# Editing a minibinder against a bacterial GNAT domain

Our target is a bacterial Gcn5-related N-acetyltransferase (GNAT) domain.

Target sequence: MHVVQYEPRYKPYFIRFNTEWITTYFGPLEDEDHWTFEHLEELIDTGAMVFFAIEGDDVLACCMAMPVPGTEPGAGSSWEICKLGSTSERPHAGAGSLVFGAAMRWALNKGASRLQLISNTRLGPALGIYEKFGFRRVELDDYGYTRGDIAFEFVPGRDRPGPGHRNT

Starting binder: MSEEEKEALLKLANKALLYYYFHIKRGGKADEELLEYILKLKKEIREDKNLSPEVKEKLEKIISKF

This is the structural model for those sequences.
């Protein structure tokens, strides 16, 4: 199993995997979801990236890293990790962790001084991934997130990435 | 338009698009006219079309709203 970056052929999997968990746990897609799916290539042009876990011909999971505008004084930027989804057709332990780690490393390699994510307590397996990679729970800002009830943050130098990484 | 000017304007258009995206992600109302306008300006910059001299100012004004 290995990770690749976004290519147009993977867009249907990004849409399918994320639509499945959104509609299963929350109901109809929201304006943000529709916009993201419709304009994904435009988001990638802004510096975002989507990662996919591949095994043979099977696409198993995806995760997106996005630059957050206007949040960093000085040398770094804030990045958001979002749209973590996986295939519902067969269990593939570790596929979600693999793409999450790739999205996280990519943002850090781009100079991120802070990573953020908004999630929901109903998404138990995803919450375990965030904690495994060293994200800490933080207070959720009251900005009208309709399906977020929990927030996480990772700060390089304060926090330590998950297994296989040493902060040296 | 020089290659440096083009690249700077494209970065500014992408910044406007990111501000728009986070606006809707945070529960703001979609504004399809504004989105289409940003995308139109980005396309015109990319294709070296005759741009208004005010393109930079228009993109900066959009960003400042957020």
């Amino acid at each position: 199993m290995h990770v690749v970056q976004y290519e147009p052929r993977y867009k249907p999997y990004f849409i399918r995997f994320n639509t499945e968990w959104i509609t299963t746990y929350f109901g109809p897609l929201e304006d943000e979801d529709h916009w993201t799916f419709e304009h994904l290539e435009e988001l990638i042009d802004t510096g975002a990236m989507v990662f996919f876990a591949i095994e043979g011909d099977d696409v198993l999971a995806c995760c997106m890293a996005m630059p957050v505008p206007g949040t960093e004084p000085g040398a770094g930027s804030s990045w958001e990790i979002c749209k973590l989804g996986s295939t519902s057709e067969r269990p593939h332990a570790g596929a979600g962790s693999l793409v999450f780690g790739a999205a996280m490393r990519w943002a850090l390699n781009k100079g991120a001084s802070r990573l953020q994510l908004i999630s929901n307590t109903r998404l138990g397996p995803a919450l375990g991934i965030y904690e495994k990679f060293g994200f800490r729970r933080v207070e959720l800002d009251d900005y009208g997130y309709t399906r977020g009830d929990i927030a996480f943050e990772f700060v390089p130098g304060r926090d330590r990435p998950g297994p296989g990484h040493r902060n040296t | 338009m020089s290659e440096e000017e083009k690249e700077a304007l494209l970065k500014l258009a992408n910044k406007a698009l990111l501000y728009y995206y986070f606006h809707i992600k945070r529960g703001g109302k979609a504004d399809e006219e504004l989105l289409e306008y940003i995308l139109k300006l980005k396309k015109e910059i990319r294709e070296d079309k005759n741009l208004s001299p005010e393109v930079k100012e228009k993109l900066e004004k959009i960003i400042s709203k957020f």

Every structure and binding effect we discuss is inferred by computation, not observed in an experiment.

## Round 1: Tyr21Gln, Lys25Met, Leu39Thr

We begin with three binder residues. Tyr21 hydrogen-bonds to target Glu32 and Thr36 and lies against Trp35, Leu43 and Met66. Lys25 forms salt bridges with target Glu32 and Glu80, and Leu39 touches target Glu42.

Predicted affinity decreases sharply, and no reliable complex emerges. Losing both a well-connected ring and a complementary charge may be too much, though we cannot separate the edits.

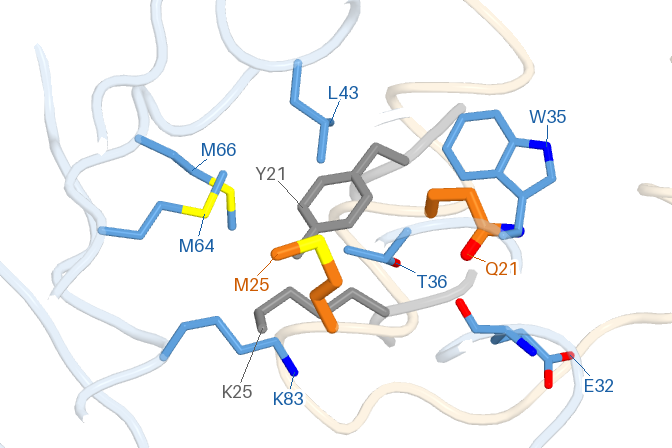
Tyr21Gln and Lys25Met near target Glu32, Trp35 and Met66, with old side chains gray, new ones orange and target residues blue. The close-ups each come from a single predicted structure, whose polar contacts are dashed; some don't hold up in repeat predictions, and the text doesn't count them.

## Round 2: Leu17Arg, Tyr19Phe, Tyr20Leu, Arg26Phe

All four sit on the binder's first helix. Leu17 meets target Trp35, Glu42 and Thr46; Tyr19 meets target Pro69; Tyr20 meets target Trp35; and Arg26 meets target Tyr143 and Tyr145.

This variant is predicted to bind far worse, with its placement uncertain. One suspect is Arg17, whose charge could be costly to bury.

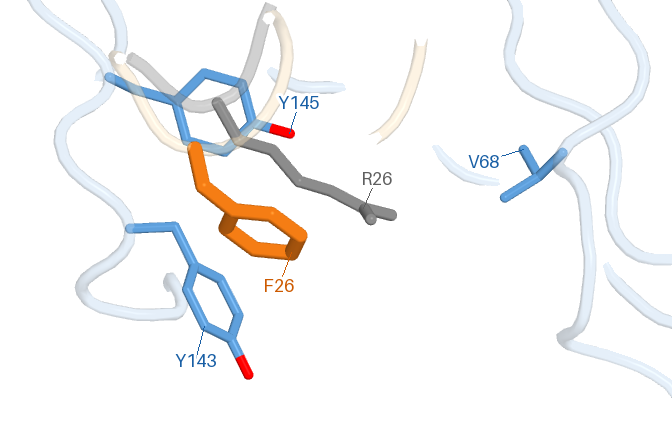
Arg26Phe, laid onto the parent's pose, near target Tyr143 and Tyr145.

## Round 3: Leu17Ile, Leu18Ile, Leu35Gln

Beside Leu17, binder Leu18 rests against target Thr46, Pro67 and Pro69. From the second helix, Leu35 reaches target Trp35 and His39.

Predicted binding is greatly reduced, leaving no dependable pose. Isoleucine branches closer to the backbone than leucine and may fit poorly, while glutamine gives up nonpolar surface.

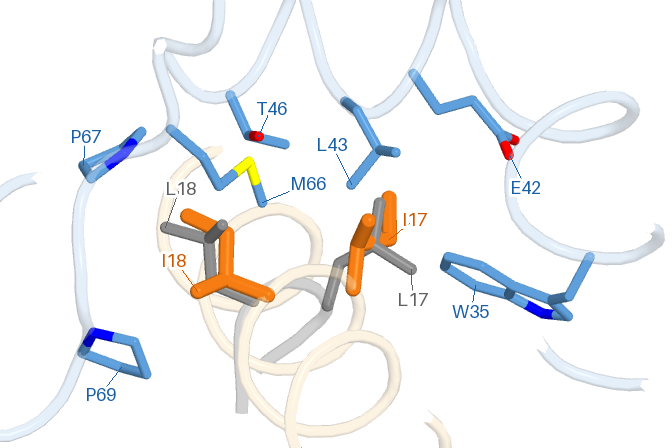
Leu17Ile and Leu18Ile near target Trp35, Thr46 and Pro67.

## Round 4: Leu10Asp, Asn14Val, Leu18Ile, Lys42Val

Binder Leu10 has no lasting target contact, and Leu18 lies by the target prolines. Asn14 hydrogen-bonds to the backbone of target Asp45, while Lys42 pairs with target Glu42 and Asp45.

The design ranks far worse and cannot be placed reliably. Valine side chains can make neither the hydrogen bond nor the salt bridges, which may contribute.

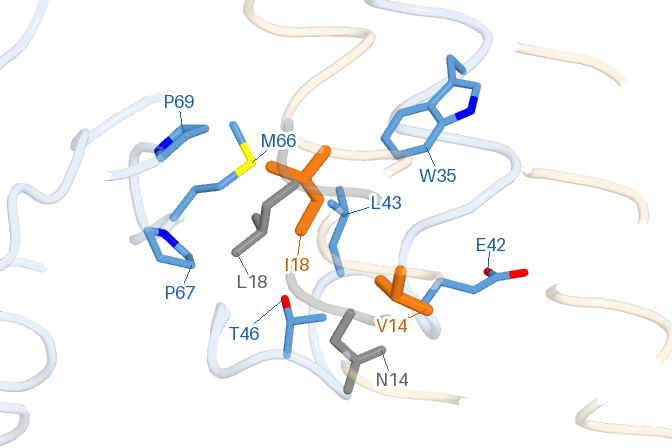
Leu18Ile and Asn14Val near target Thr46, Pro67 and Pro69.

## Round 5: Asn14Met, Leu18Asp, Tyr21Phe

These edits change the binder's link to the target Asp45 backbone, its contact with the prolines, and the hydroxyl that reaches target Glu32 and Thr36.

We see a steep decrease in predicted affinity and no trustworthy structure. Plausibly the chemistry is backwards: hydrogen-bonding groups disappear, and a charge lands on a largely nonpolar patch.

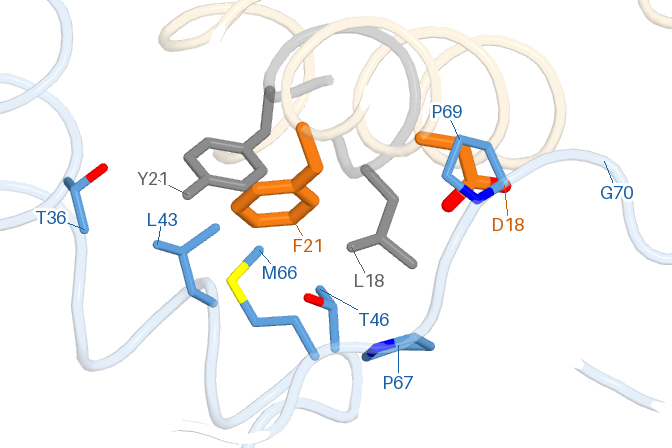
Tyr21Phe and Leu18Asp near target Thr36, Met66 and Pro67.

## Round 6: Ile24Lys

Binder Ile24, on the first helix, leans against target Glu32.

Predicted binding is reduced. The lysine only grazes target Asp31 and Glu32, forming no salt bridge. Nearby opposite charges apparently do not repay the loss of a compact hydrophobic contact.

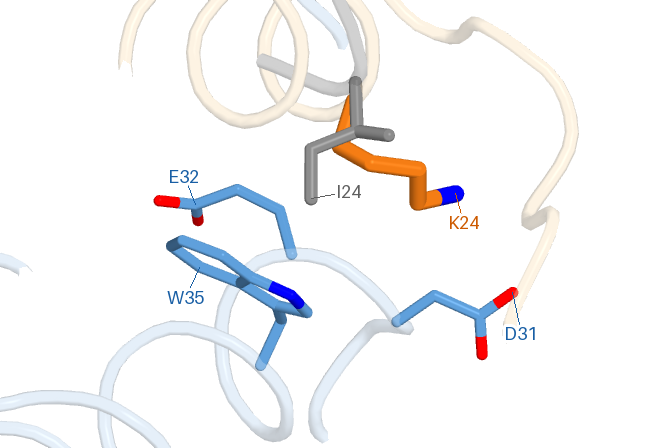
Ile24Lys near target Asp31, Glu32 and Trp35.

## Round 7: Arg26Ser

Binder Arg26 lies along the target loop carrying Tyr143 and Tyr145.

Predicted binding is essentially unchanged, so we keep the parent. Serine only brushes that loop, suggesting that the arginine's contacts contribute little.

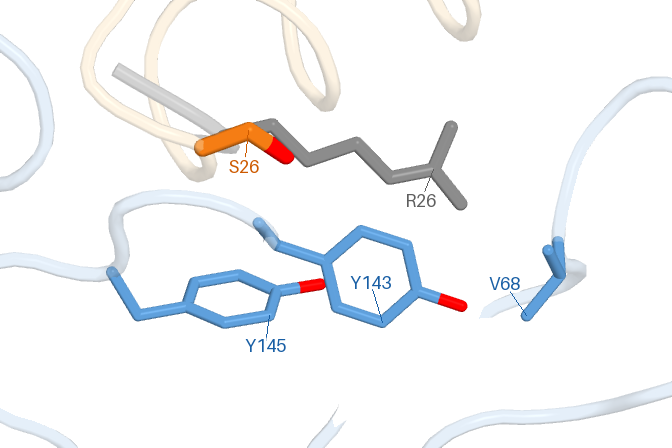
Arg26Ser near target Val68, Tyr143 and Tyr145.

## Round 8: Asn14Gln, Arg26Ile, Leu39Lys

In the parent, Asn14 bonds to the target Asp45 backbone, Arg26 meets the target's tyrosine loop, and Leu39 touches target Glu42.

The result ranks far worse, without a credible binding mode. Since position 26 tolerates serine, we might suspect the other two edits, but isoleucine could bring its own problems.

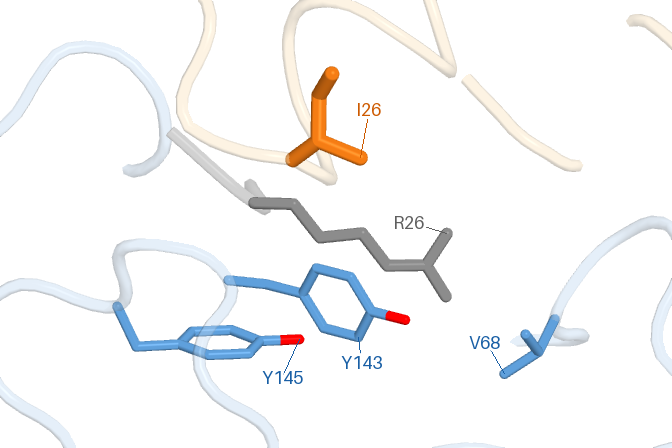
Arg26Ile, laid onto the parent's pose, near target Tyr143 and Tyr145.

## Round 9: Asn14Met, Lys42Ser, Arg46Met

All three binder residues face target Asp45: Asn14 through a hydrogen bond, Lys42 through a salt bridge, and Arg46 only marginally.

Predicted affinity again decreases greatly, and the pose is unresolved. Stripping polar partners from this acidic patch is a likely cause.

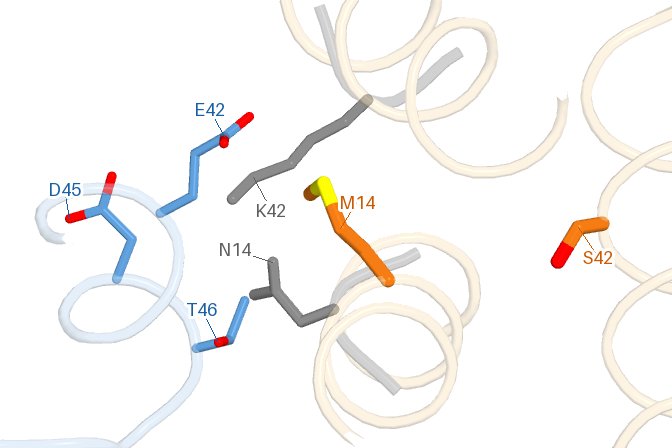
Asn14Met and Lys42Ser near target Glu42, Asp45 and Thr46.

## Round 10: Tyr20Phe, Tyr21Arg, Phe22Glu, Lys42Arg

Binder Tyr20 and Tyr21 both touch target Trp35. Phe22 covers target Pro67, Val68, Pro69 and Glu80, and Lys42 serves the acidic patch.

This combination is predicted to bind worse, with no clear pose to inspect. Two rings become charges, and Glu22 could be repelled by target Glu80.

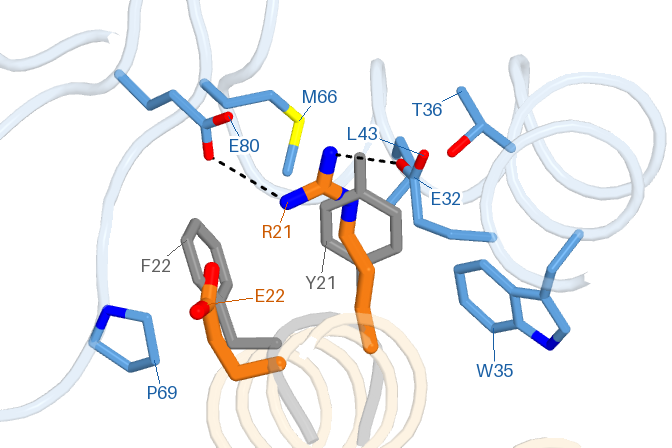
Tyr21Arg and Phe22Glu near target Trp35, Pro69 and Glu80.

## Round 11: Lys15Glu

Binder Lys15, on the first helix, makes no persistent contact with the target.

Predicted affinity increases greatly, and this becomes the parent. Glu15 lies against target Pro69 and hydrogen-bonds to the backbone of Gly70. A carboxylate can accept a bond from a backbone amide, which lysine's amine cannot, so it probably anchors the helix to this loop.

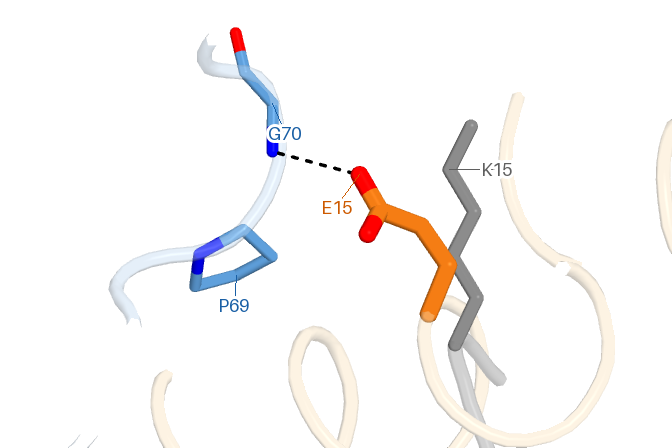
Lys15Glu beside target Pro69 and Gly70.

## Round 12: Phe22Tyr, Ala30Pro, Leu35His

In the new parent, Phe22 touches target Val68 and Pro69, and Leu35 touches target Trp35. Ala30 sits in a binder loop without steady target contact.

Predicted binding is improved, and we carry all three forward. Tyr22 keeps its neighbors, adds target Met66 and hydrogen-bonds to Glu80. His35 hydrogen-bonds to target Glu42, while Pro30 makes no steady contact. Both rings offer a donor to a carboxylate, a plausible but shared explanation.

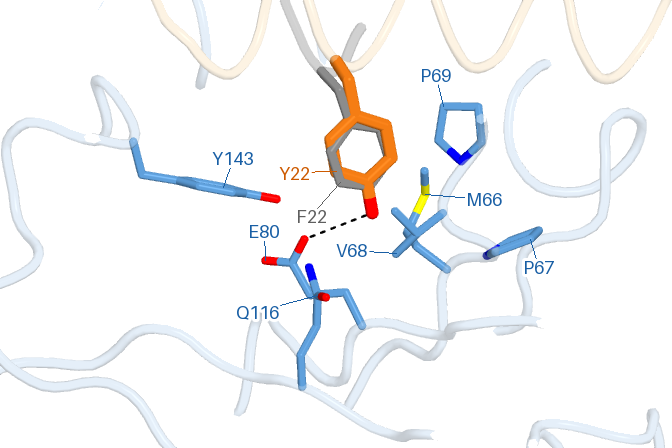
Phe22Tyr near target Met66, Val68, Pro69 and Glu80.

## Round 13: Leu17Tyr, Tyr20Leu, Arg26Lys, Asn50Gly

Here binder Leu17 touches target Thr46, Tyr20 touches target Trp35, and Arg26 touches target Tyr143. Asn50 lies in a loop with no regular target partner.

The variant ranks better and becomes the parent. Tyr17 hydrogen-bonds to target Trp35 and Glu42 and fits against Leu43 and Thr46. Leu20 retains target Trp35, which binder Pro30 now also reaches. Lys26 only skims the tyrosine loop, and Gly50 adds no contact. Tyr17 looks the likeliest contributor, though it is not tested alone.

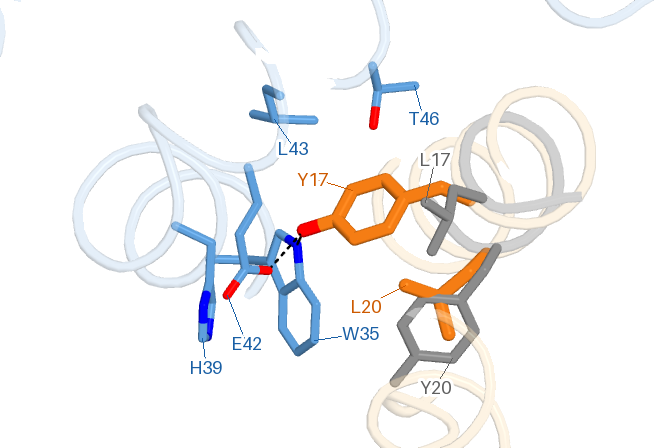
Leu17Tyr and Tyr20Leu near target Trp35, Glu42 and Thr46.

## Round 14: Tyr21Lys, Lys26Tyr, Phe66Thr

Binder Tyr21 still bonds to target Glu32 and Thr36 amid Trp35, Leu43 and Met66. Lys26 hardly engages the target, and terminal Phe66 has no stable contact.

Predicted binding is much reduced, and a convincing complex no longer forms. Lysine probably cannot replace the ring in that hydrophobic setting, although the other edits may share the blame.

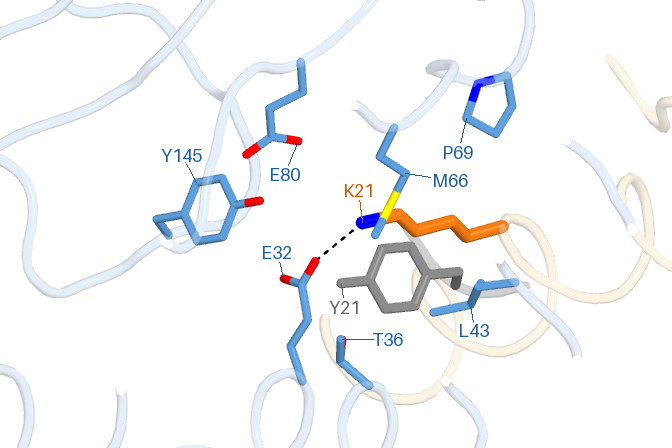
Tyr21Lys near target Glu32, Thr36, Leu43 and Met66.

## Round 15: Tyr22Trp

Binder Tyr22 covers target Met66, Val68 and Pro69 and bonds to Glu80.

Predicted affinity is about the same, and the parent stays. Tryptophan keeps target Val68 and Pro69 but hydrogen-bonds to the Pro67 backbone instead of Glu80. It looks like an even trade.

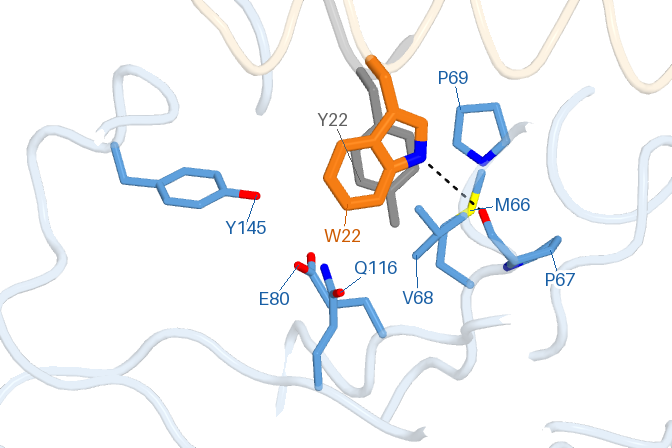
Tyr22Trp near target Pro67, Val68, Pro69 and Glu80.

## Round 16: His35Phe

Binder His35 touches target Trp35 and hydrogen-bonds to target Glu42.

The edit is predicted to bind worse, so histidine stays. Phenylalanine still meets target Trp35 but cannot bond to Glu42. Binder Tyr17 also loses its hydrogen bond to that tryptophan, and Leu20 its contact, suggesting that the larger, nonpolar ring unsettles its neighbors.

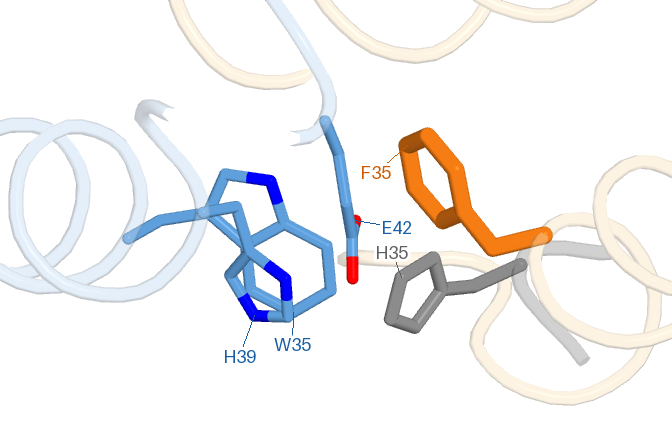
His35Phe near target Trp35, His39 and Glu42.

## The final design

The best design comes from round 13 and is predicted to bind far better than the start, with a confidently modelled interface. It carries Lys15Glu, Leu17Tyr, Tyr20Leu, Phe22Tyr, Arg26Lys, Ala30Pro, Leu35His and Asn50Gly.

Final binder: MSEEEKEALLKLANEAYLYLYYHIKKGGKPDEELHEYILKLKKEIREDKGLSPEVKEKLEKIISKF

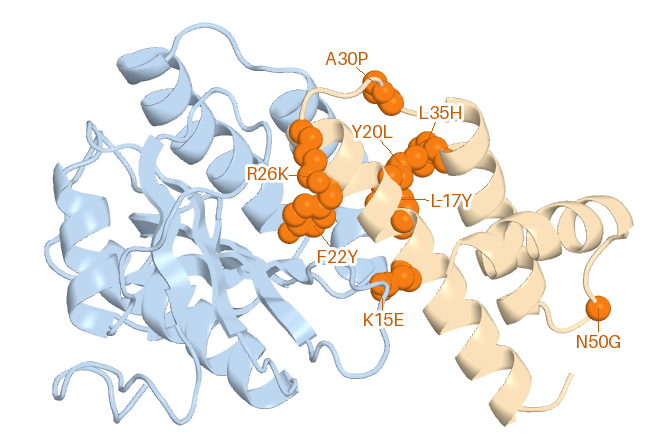
The whole final complex, with the target pale blue, the binder pale orange and side chains that differ from the start as orange spheres.

## What this target wants

The predictions favor a first helix that combines nonpolar contact with well-placed hydrogen bonds. Along the target loop from Pro67 to Gly70, that means glutamate at binder position 15, our clearest single gain, with leucine at 18 and tyrosine or tryptophan at 22. Around target Trp35, they favor tyrosines at binder positions 17 and 21, hydrophobic residues at 20 and 24, and histidine at 35 to reach target Glu42.

The binder also retains Lys25 opposite target Glu80, and Asn14, Lys42 and Arg46 by target Asp45 and Thr46. Support for these, as for Leu18 and both tyrosines near Trp35, comes only from combined edits. Position 26 appears not to need a long side chain.

The predictions discourage lysine at binder position 24 and phenylalanine at 35. More tentatively, they argue against replacing Tyr21, putting charges on the nonpolar contacts, or removing the partners of the target's acidic residues.